The target is a PRC-barrel domain-containing protein from Verrucomicrobiota, possibly just one domain of it.

Target sequence: MKQTLLSVLALLALAAPAFGQSKIALQPNDTIRTVLEQQVGKPVELRMKSGEKIGGKLEKVTDKLVHMSQLTDADFYDAAVEIDSVAAVVVRVRSN

Starting minibinder: SEEEAERRAERLTERLFEEARRLGAEPSALLIPRDGGPPEMTNPGGPNDTPELRRRFDEVWDEAQEFFREQAAIRRARRAAEEGEAA

Co-folded model of the target and the binder:
Amino acid sequence: MKQTLLSVLALLALAAPAFGQSKIALQPNDTIRTVLEQQVGKPVELRMKSGEKIGGKLEKVTDKLVHMSQLTDADFYDAAVEIDSVAAVVVRVRSN
Amino acid sequence: SEEEAERRAERLTERLFEEARRLGAEPSALLIPRDGGPPEMTNPGGPNDTPELRRRFDEVWDEAQEFFREQAAIRRARRAAEEGEAA
């Protein structure tokens, strides 16, 4: 078995039926932190500056850390991730 | 106490990343097994890895590992008590 690298998600542009709210509404001065804060309680995939991908449920965002649980390939693990090491946040968009 | 345990986990984790960066590492994540097994850090070593800096890192690492092991034991005991009551 191998890792699937696609978390299904998305850039912008391709609006599904839910016209809107993929639940990321970017503003001109948004940062990785502000986007993460909007996703607490939801599944996300973090694209790390190192090239790694860490998918799981976003539990909490602090000044320097992101706490995740129910990791995609290791749901028996929690993760503590440095915010400054995150290059992108990928959010799973659900129809409806 | 669960709030206090969470704050301590956050402080220990922040200290671990700080000490890893002093070694010249570029850590991005700390993986913490819920069953109390040893945690794992991505990219924990670096070009400044000297005996003195390594010792500082190891001290924080040992403290954090003990803490996470204790938290897992607490969860395990709580789960066992709940299952015994449900029987």

All structures and outcomes here are computed, so each verdict reflects a prediction and not a laboratory measurement.

## Variant 1

R21Q, P33A and D35G together give a far poorer predicted binder. In the starting design, R21 on the binder's first helix forms a salt bridge with target E82, P33 on its first strand rests against target Y77, and D35 in the following loop meets target F76. The variant cannot be placed reliably, plausibly because it gives up a charge pair and trims two contacting side chains at once.

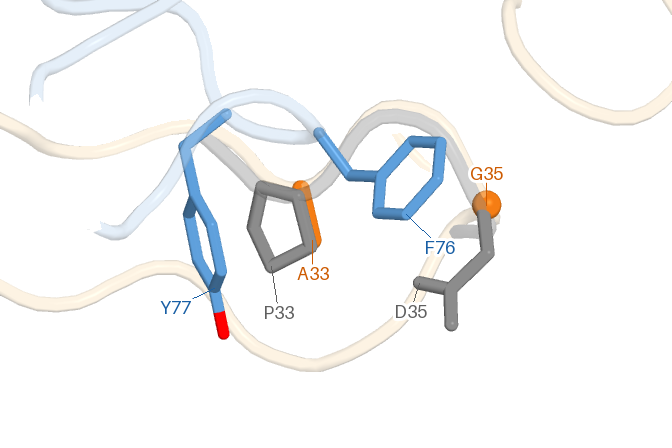
P33A and D35G near target F76 and Y77, with old side chains gray, new ones orange and target residues blue. These views use one predicted model apiece and draw its polar contacts as dashes; the text follows the consensus of the predictions, so the two can differ.

## Variant 2

With A29I, L31R and T42S, the binder ranks better. On its strand, A29 only grazes the target, whereas isoleucine reaches target M48, E52, I54 and V81, probably filling a largely hydrophobic space. R31 keeps leucine's contact with target Y77 and adds a salt bridge to target E52, which also gains a hydrogen bond from binder loop residue S42. The credit cannot be divided, and all three changes enter the working design.

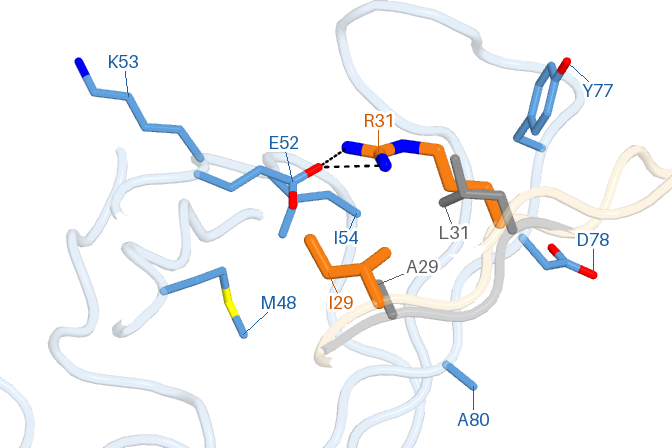
L31R and A29I beside target M48, E52, I54 and Y77.

## Variant 3

E6F, L30V and N43A rank far worse than the working design. Binder helix residue F6 leans on target K60, which glutamate only brushes, and loop position 43 loses a faint contact with target S50. Strand position 30 keeps its backbone hydrogen bond to target A80. These small shifts do not explain so large a drop.

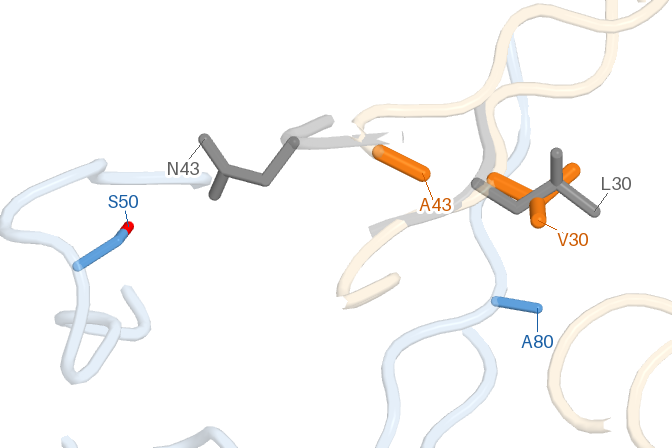
L30V and N43A with target S50 and A80.

## Variant 4

The combination S28P, I32V and S42I is a poorer predicted binder. S28, just before the binder's strand, makes a backbone hydrogen bond with target E82. That bond disappears with proline, which has no amide hydrogen to donate. V32 keeps its backbone bond to target D78 but loses isoleucine's packing there, and I42 cannot replace serine's hydrogen bond to target E52. Any of these losses could contribute.

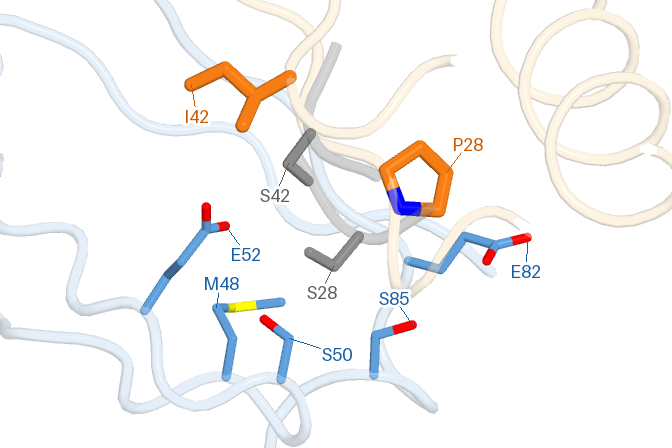
S28P and S42I near target M48, S50, E52 and E82.

## Variant 5

E18P, I32F and S42V make the design rank far worse. No dependable bound structure emerges, so only the old contacts offer clues. Binder E18 is marginal to target K64, but proline may disrupt its helix. Phenylalanine adds bulk where I32 pairs with target D78, and valine lacks the hydroxyl that S42 offers target E52.

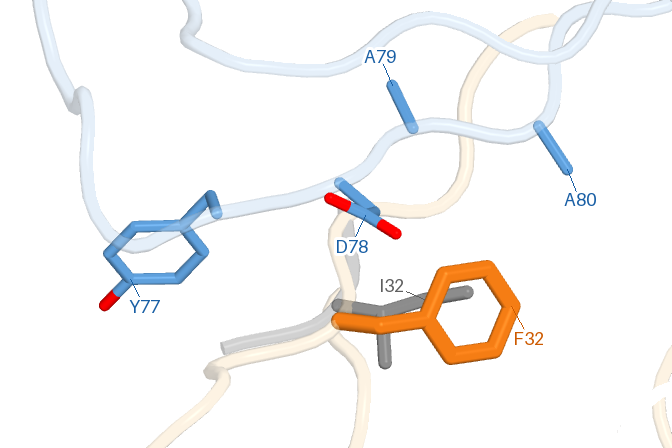
I32F beside target Y77, D78, A79 and A80.

## Variant 6

A far poorer predicted binder results from R21K, L30A and I32V. Its position on the target is uncertain. Lysine preserves the charge that binder R21 presents to target E82, though with less reach. L30 and I32 bond to target A80 and D78 through the backbone, so shrinking their side chains may weaken the packing that holds this strand in place.

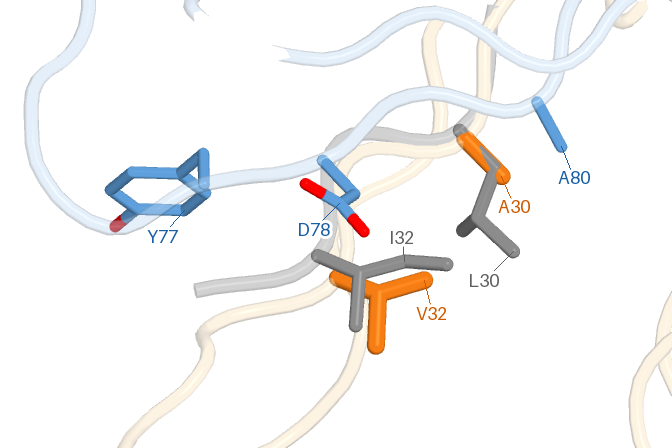
I32V and L30A with target Y77, D78 and A80.

## Variant 7

Next come E14T, R31Q and I32F, which rank far worse. On the binder's helix, E14 lies against target K64 and L65, while the shorter threonine only skims K64. Q31 touches target L71 and Y77 but cannot form arginine's salt bridge with target E52. F32 retains both contacts with target D78 and adds target A79, so extra contacts alone do not ensure a better rank.

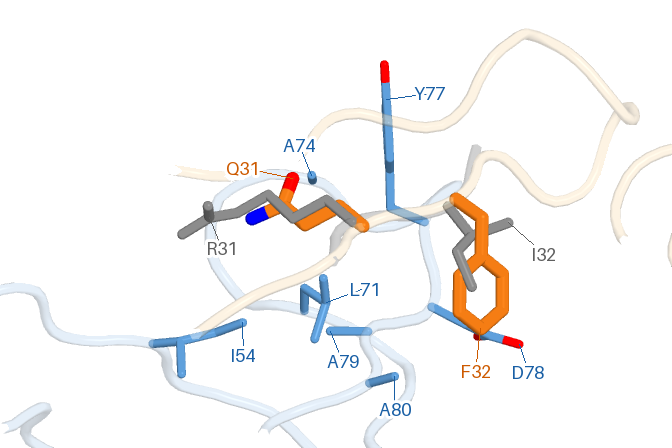
R31Q and I32F among target L71, Y77, D78 and A79.

## Variant 8

Carrying S28R, R31E and I32R, the design is a far poorer predicted binder. The complex is too uncertain to read new contacts from it. Glutamate at binder position 31 would face its former salt-bridge partner, target E52, with a like charge. The two arginines also put long, charged side chains at positions that pair with target E82 and D78, perhaps disturbing the strand.

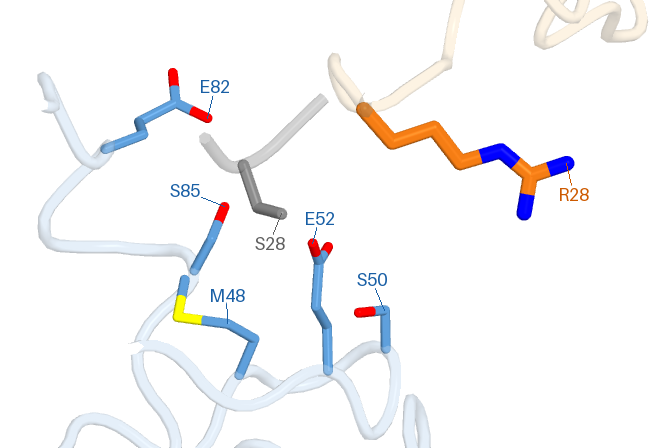
S28R laid onto the working design's pose, near target M48, E52, E82 and S85.

## Variant 9

E6R, E10M and L30I rank worse. Along the binder's helix, position 6 shifts from the fringe of target K60 to target H67, and position 10 from target T62 to L65 and H67. Binder T13 and E14 lose contacts with target L65 and K64, respectively, while I30 keeps the backbone bond to target A80. Removing two acids near a target lysine may unsettle the helix's position.

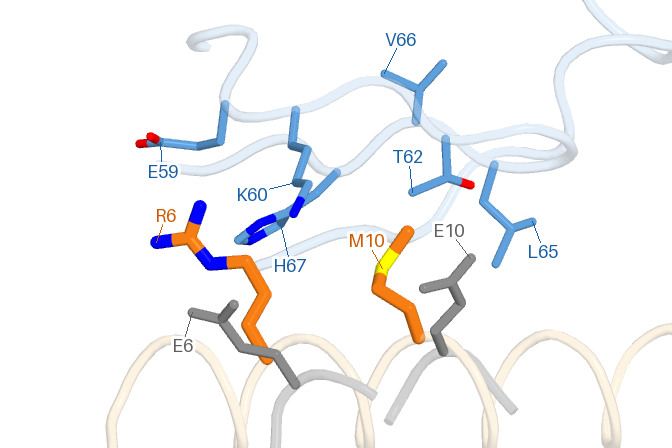
E10M and E6R near target K60, T62, L65 and H67.

## Variant 10

The trio S28L, R31I and I32R gives a far poorer predicted binder. The backbone bonds from binder positions 28 and 32 to target E82 and D78 survive, and L28 adds packing against E82. However, I31 touches target Y77 without the salt bridge to target E52, and R32 loses isoleucine's packing against D78 without forming a charge pair. Backbone pairing alone appears insufficient.

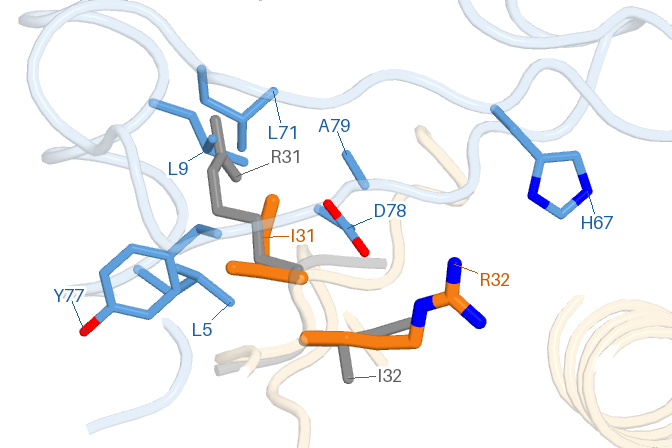
R31I and I32R near target Y77, D78 and A79, with the old binder laid onto the new pose.

## Variant 11

With E10R, F17V and P27L, the design ranks far worse. It has no trustworthy placement on the target. Binder F17 spans target L65 and E82, a distance valine probably cannot cover. E10R reverses a charge beside target T62 and K60, and P27L loosens a binder loop whose backbone bonds to target S85.

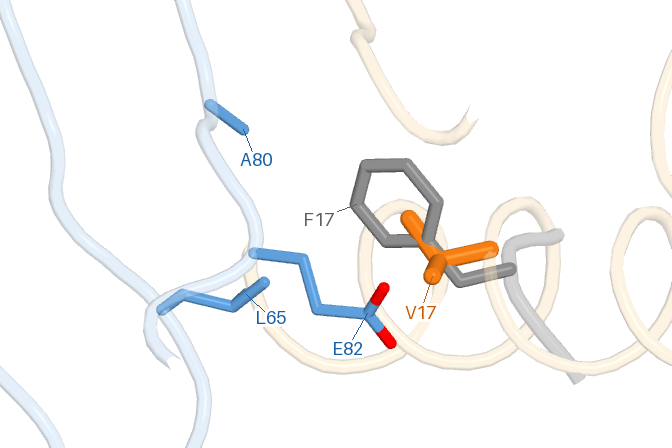
F17V laid onto the working design's pose, beside target L65, A80 and E82.

## Variant 12

P27R, I32V and P33W yield a far poorer predicted binder. R27 trades the backbone bond to target S85 for a salt bridge with target E82, and W33 extends proline's contact with target Y77 to F76. V32 again loses packing against target D78, and binder R34 loses touch with Y77. Removing two prolines may also cost rigidity on either side of the pairing segment.

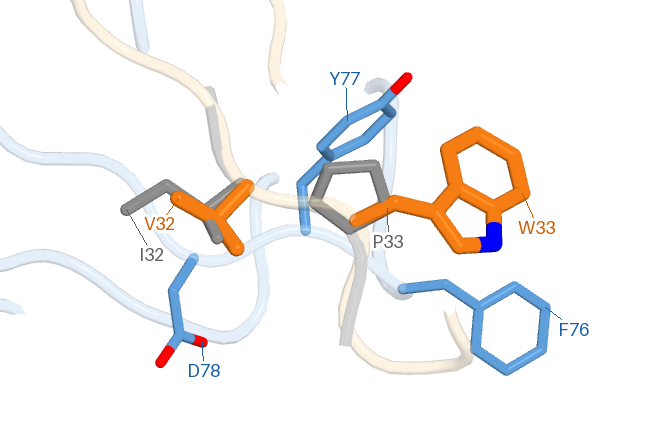
I32V and P33W with target F76, Y77 and D78.

## Variant 13

T13I, E19L and A25G yield a better predicted binder. On the binder's helix, T13 touches target L65, and isoleucine reaches both L65 and A80. Replacing a hydroxyl with hydrocarbon plausibly suits this nonpolar patch. Helix position 19 and loop position 25 make no lasting target contact before or after, so T13I is the likeliest contributor, though it is not tested alone. All three join the working design.

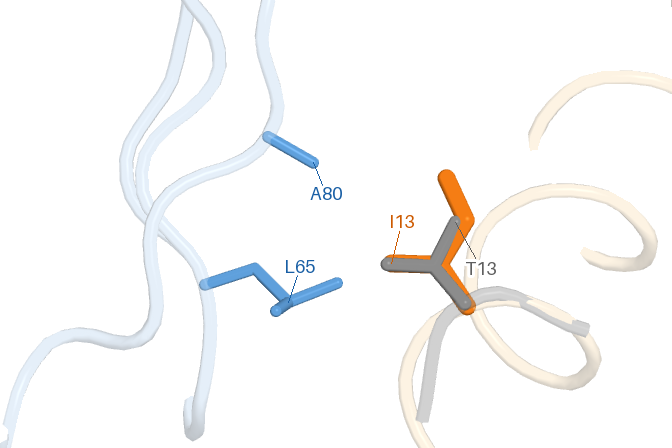
T13I beside target L65 and A80.

## Variant 14

R15M, L53A and A86P leave the ranking about the same. Position 15 lies on the binder's first helix and the other two on its second. None engages the target consistently in either form, which fits the neutral result. The working design is unchanged.

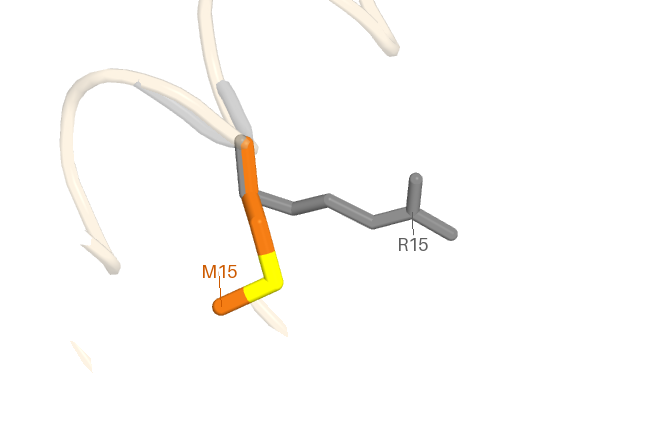
R15M, with no target residue close enough to draw.

## Variant 15

Changing the working design by E14A, S28I and L30V makes it rank far worse. A14 loses most of glutamate's contact with target K64 and L65. Binder S28 by now makes a hydrogen bond to target E52, which isoleucine exchanges for packing against target M48 and S85. The backbone bonds to target E82 and A80 persist, but binder F17 leaves target L65 and I29 leaves target M48, suggesting that the neighboring fit suffers.

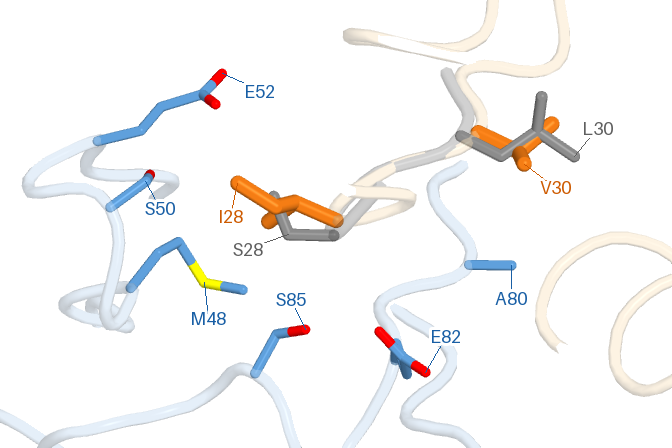
S28I and L30V near target M48, E52, A80 and E82.

## Variant 16

P39I, G45N and L53A produce a better predicted binder. Neither the two binder loop positions nor helix position 53 holds a contact with the target, before or after, so contacts do not explain the gain. L53A also appears in the neutral variant 14, hinting that the loop changes matter more, perhaps through the binder's own shape. All three are kept.

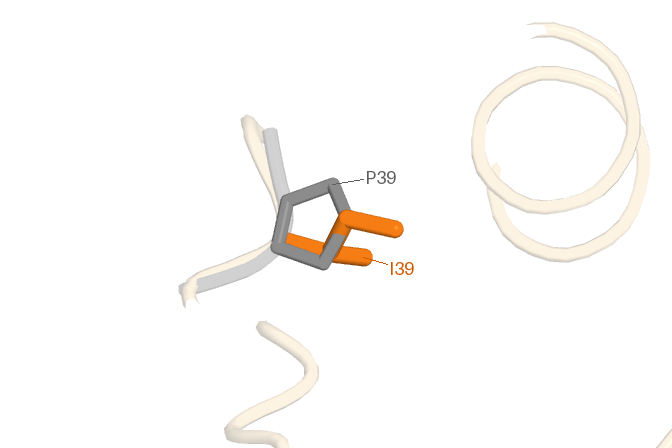
P39I, with no target residue near enough to show.

## The resulting design

Variant 16 is the best overall, combining its own changes with those of variants 2 and 13. It ranks far better than the start and has a confidently predicted interface.

Final sequence: SEEEAERRAERLIERLFELARRLGGEPSILRIPRDGGPIEMSNPNGPNDTPEARRRFDEVWDEAQEFFREQAAIRRARRAAEEGEAA

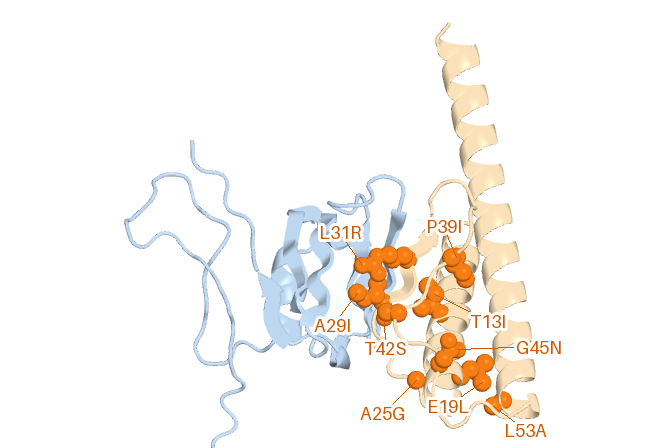
The final complex, with the target pale blue, the binder pale orange and side chains that differ from the start as orange spheres.

## What this target wants

The predictions favor a binder that pairs its backbone with target E82, A80, D78 and F76 through positions 28, 30, 32 and 34. They favor a small polar serine at 28, leucine at 30, and isoleucine at 32 and at 29, the latter facing target M48 and I54. Binder R31 and P33 cover target Y77. Arginine is preferred at 31, although its salt bridge to target E52 is not seen in the final complex.

On the binder's helix, they favor hydrophobic I13 and F17 over target L65, with E14 beside target K64. Complementary charges flank this patch, E6 and E10 facing target K60, and R21 facing target E82.

The changes to avoid include charge reversals at these sites, shorter side chains at 14 and 17, and new prolines in the contacting helix or pairing segment. Every variant that replaces binder S28, L30 or I32 ranks worse, even with a similar residue. Because changes always come in groups, each single-position preference remains an inference.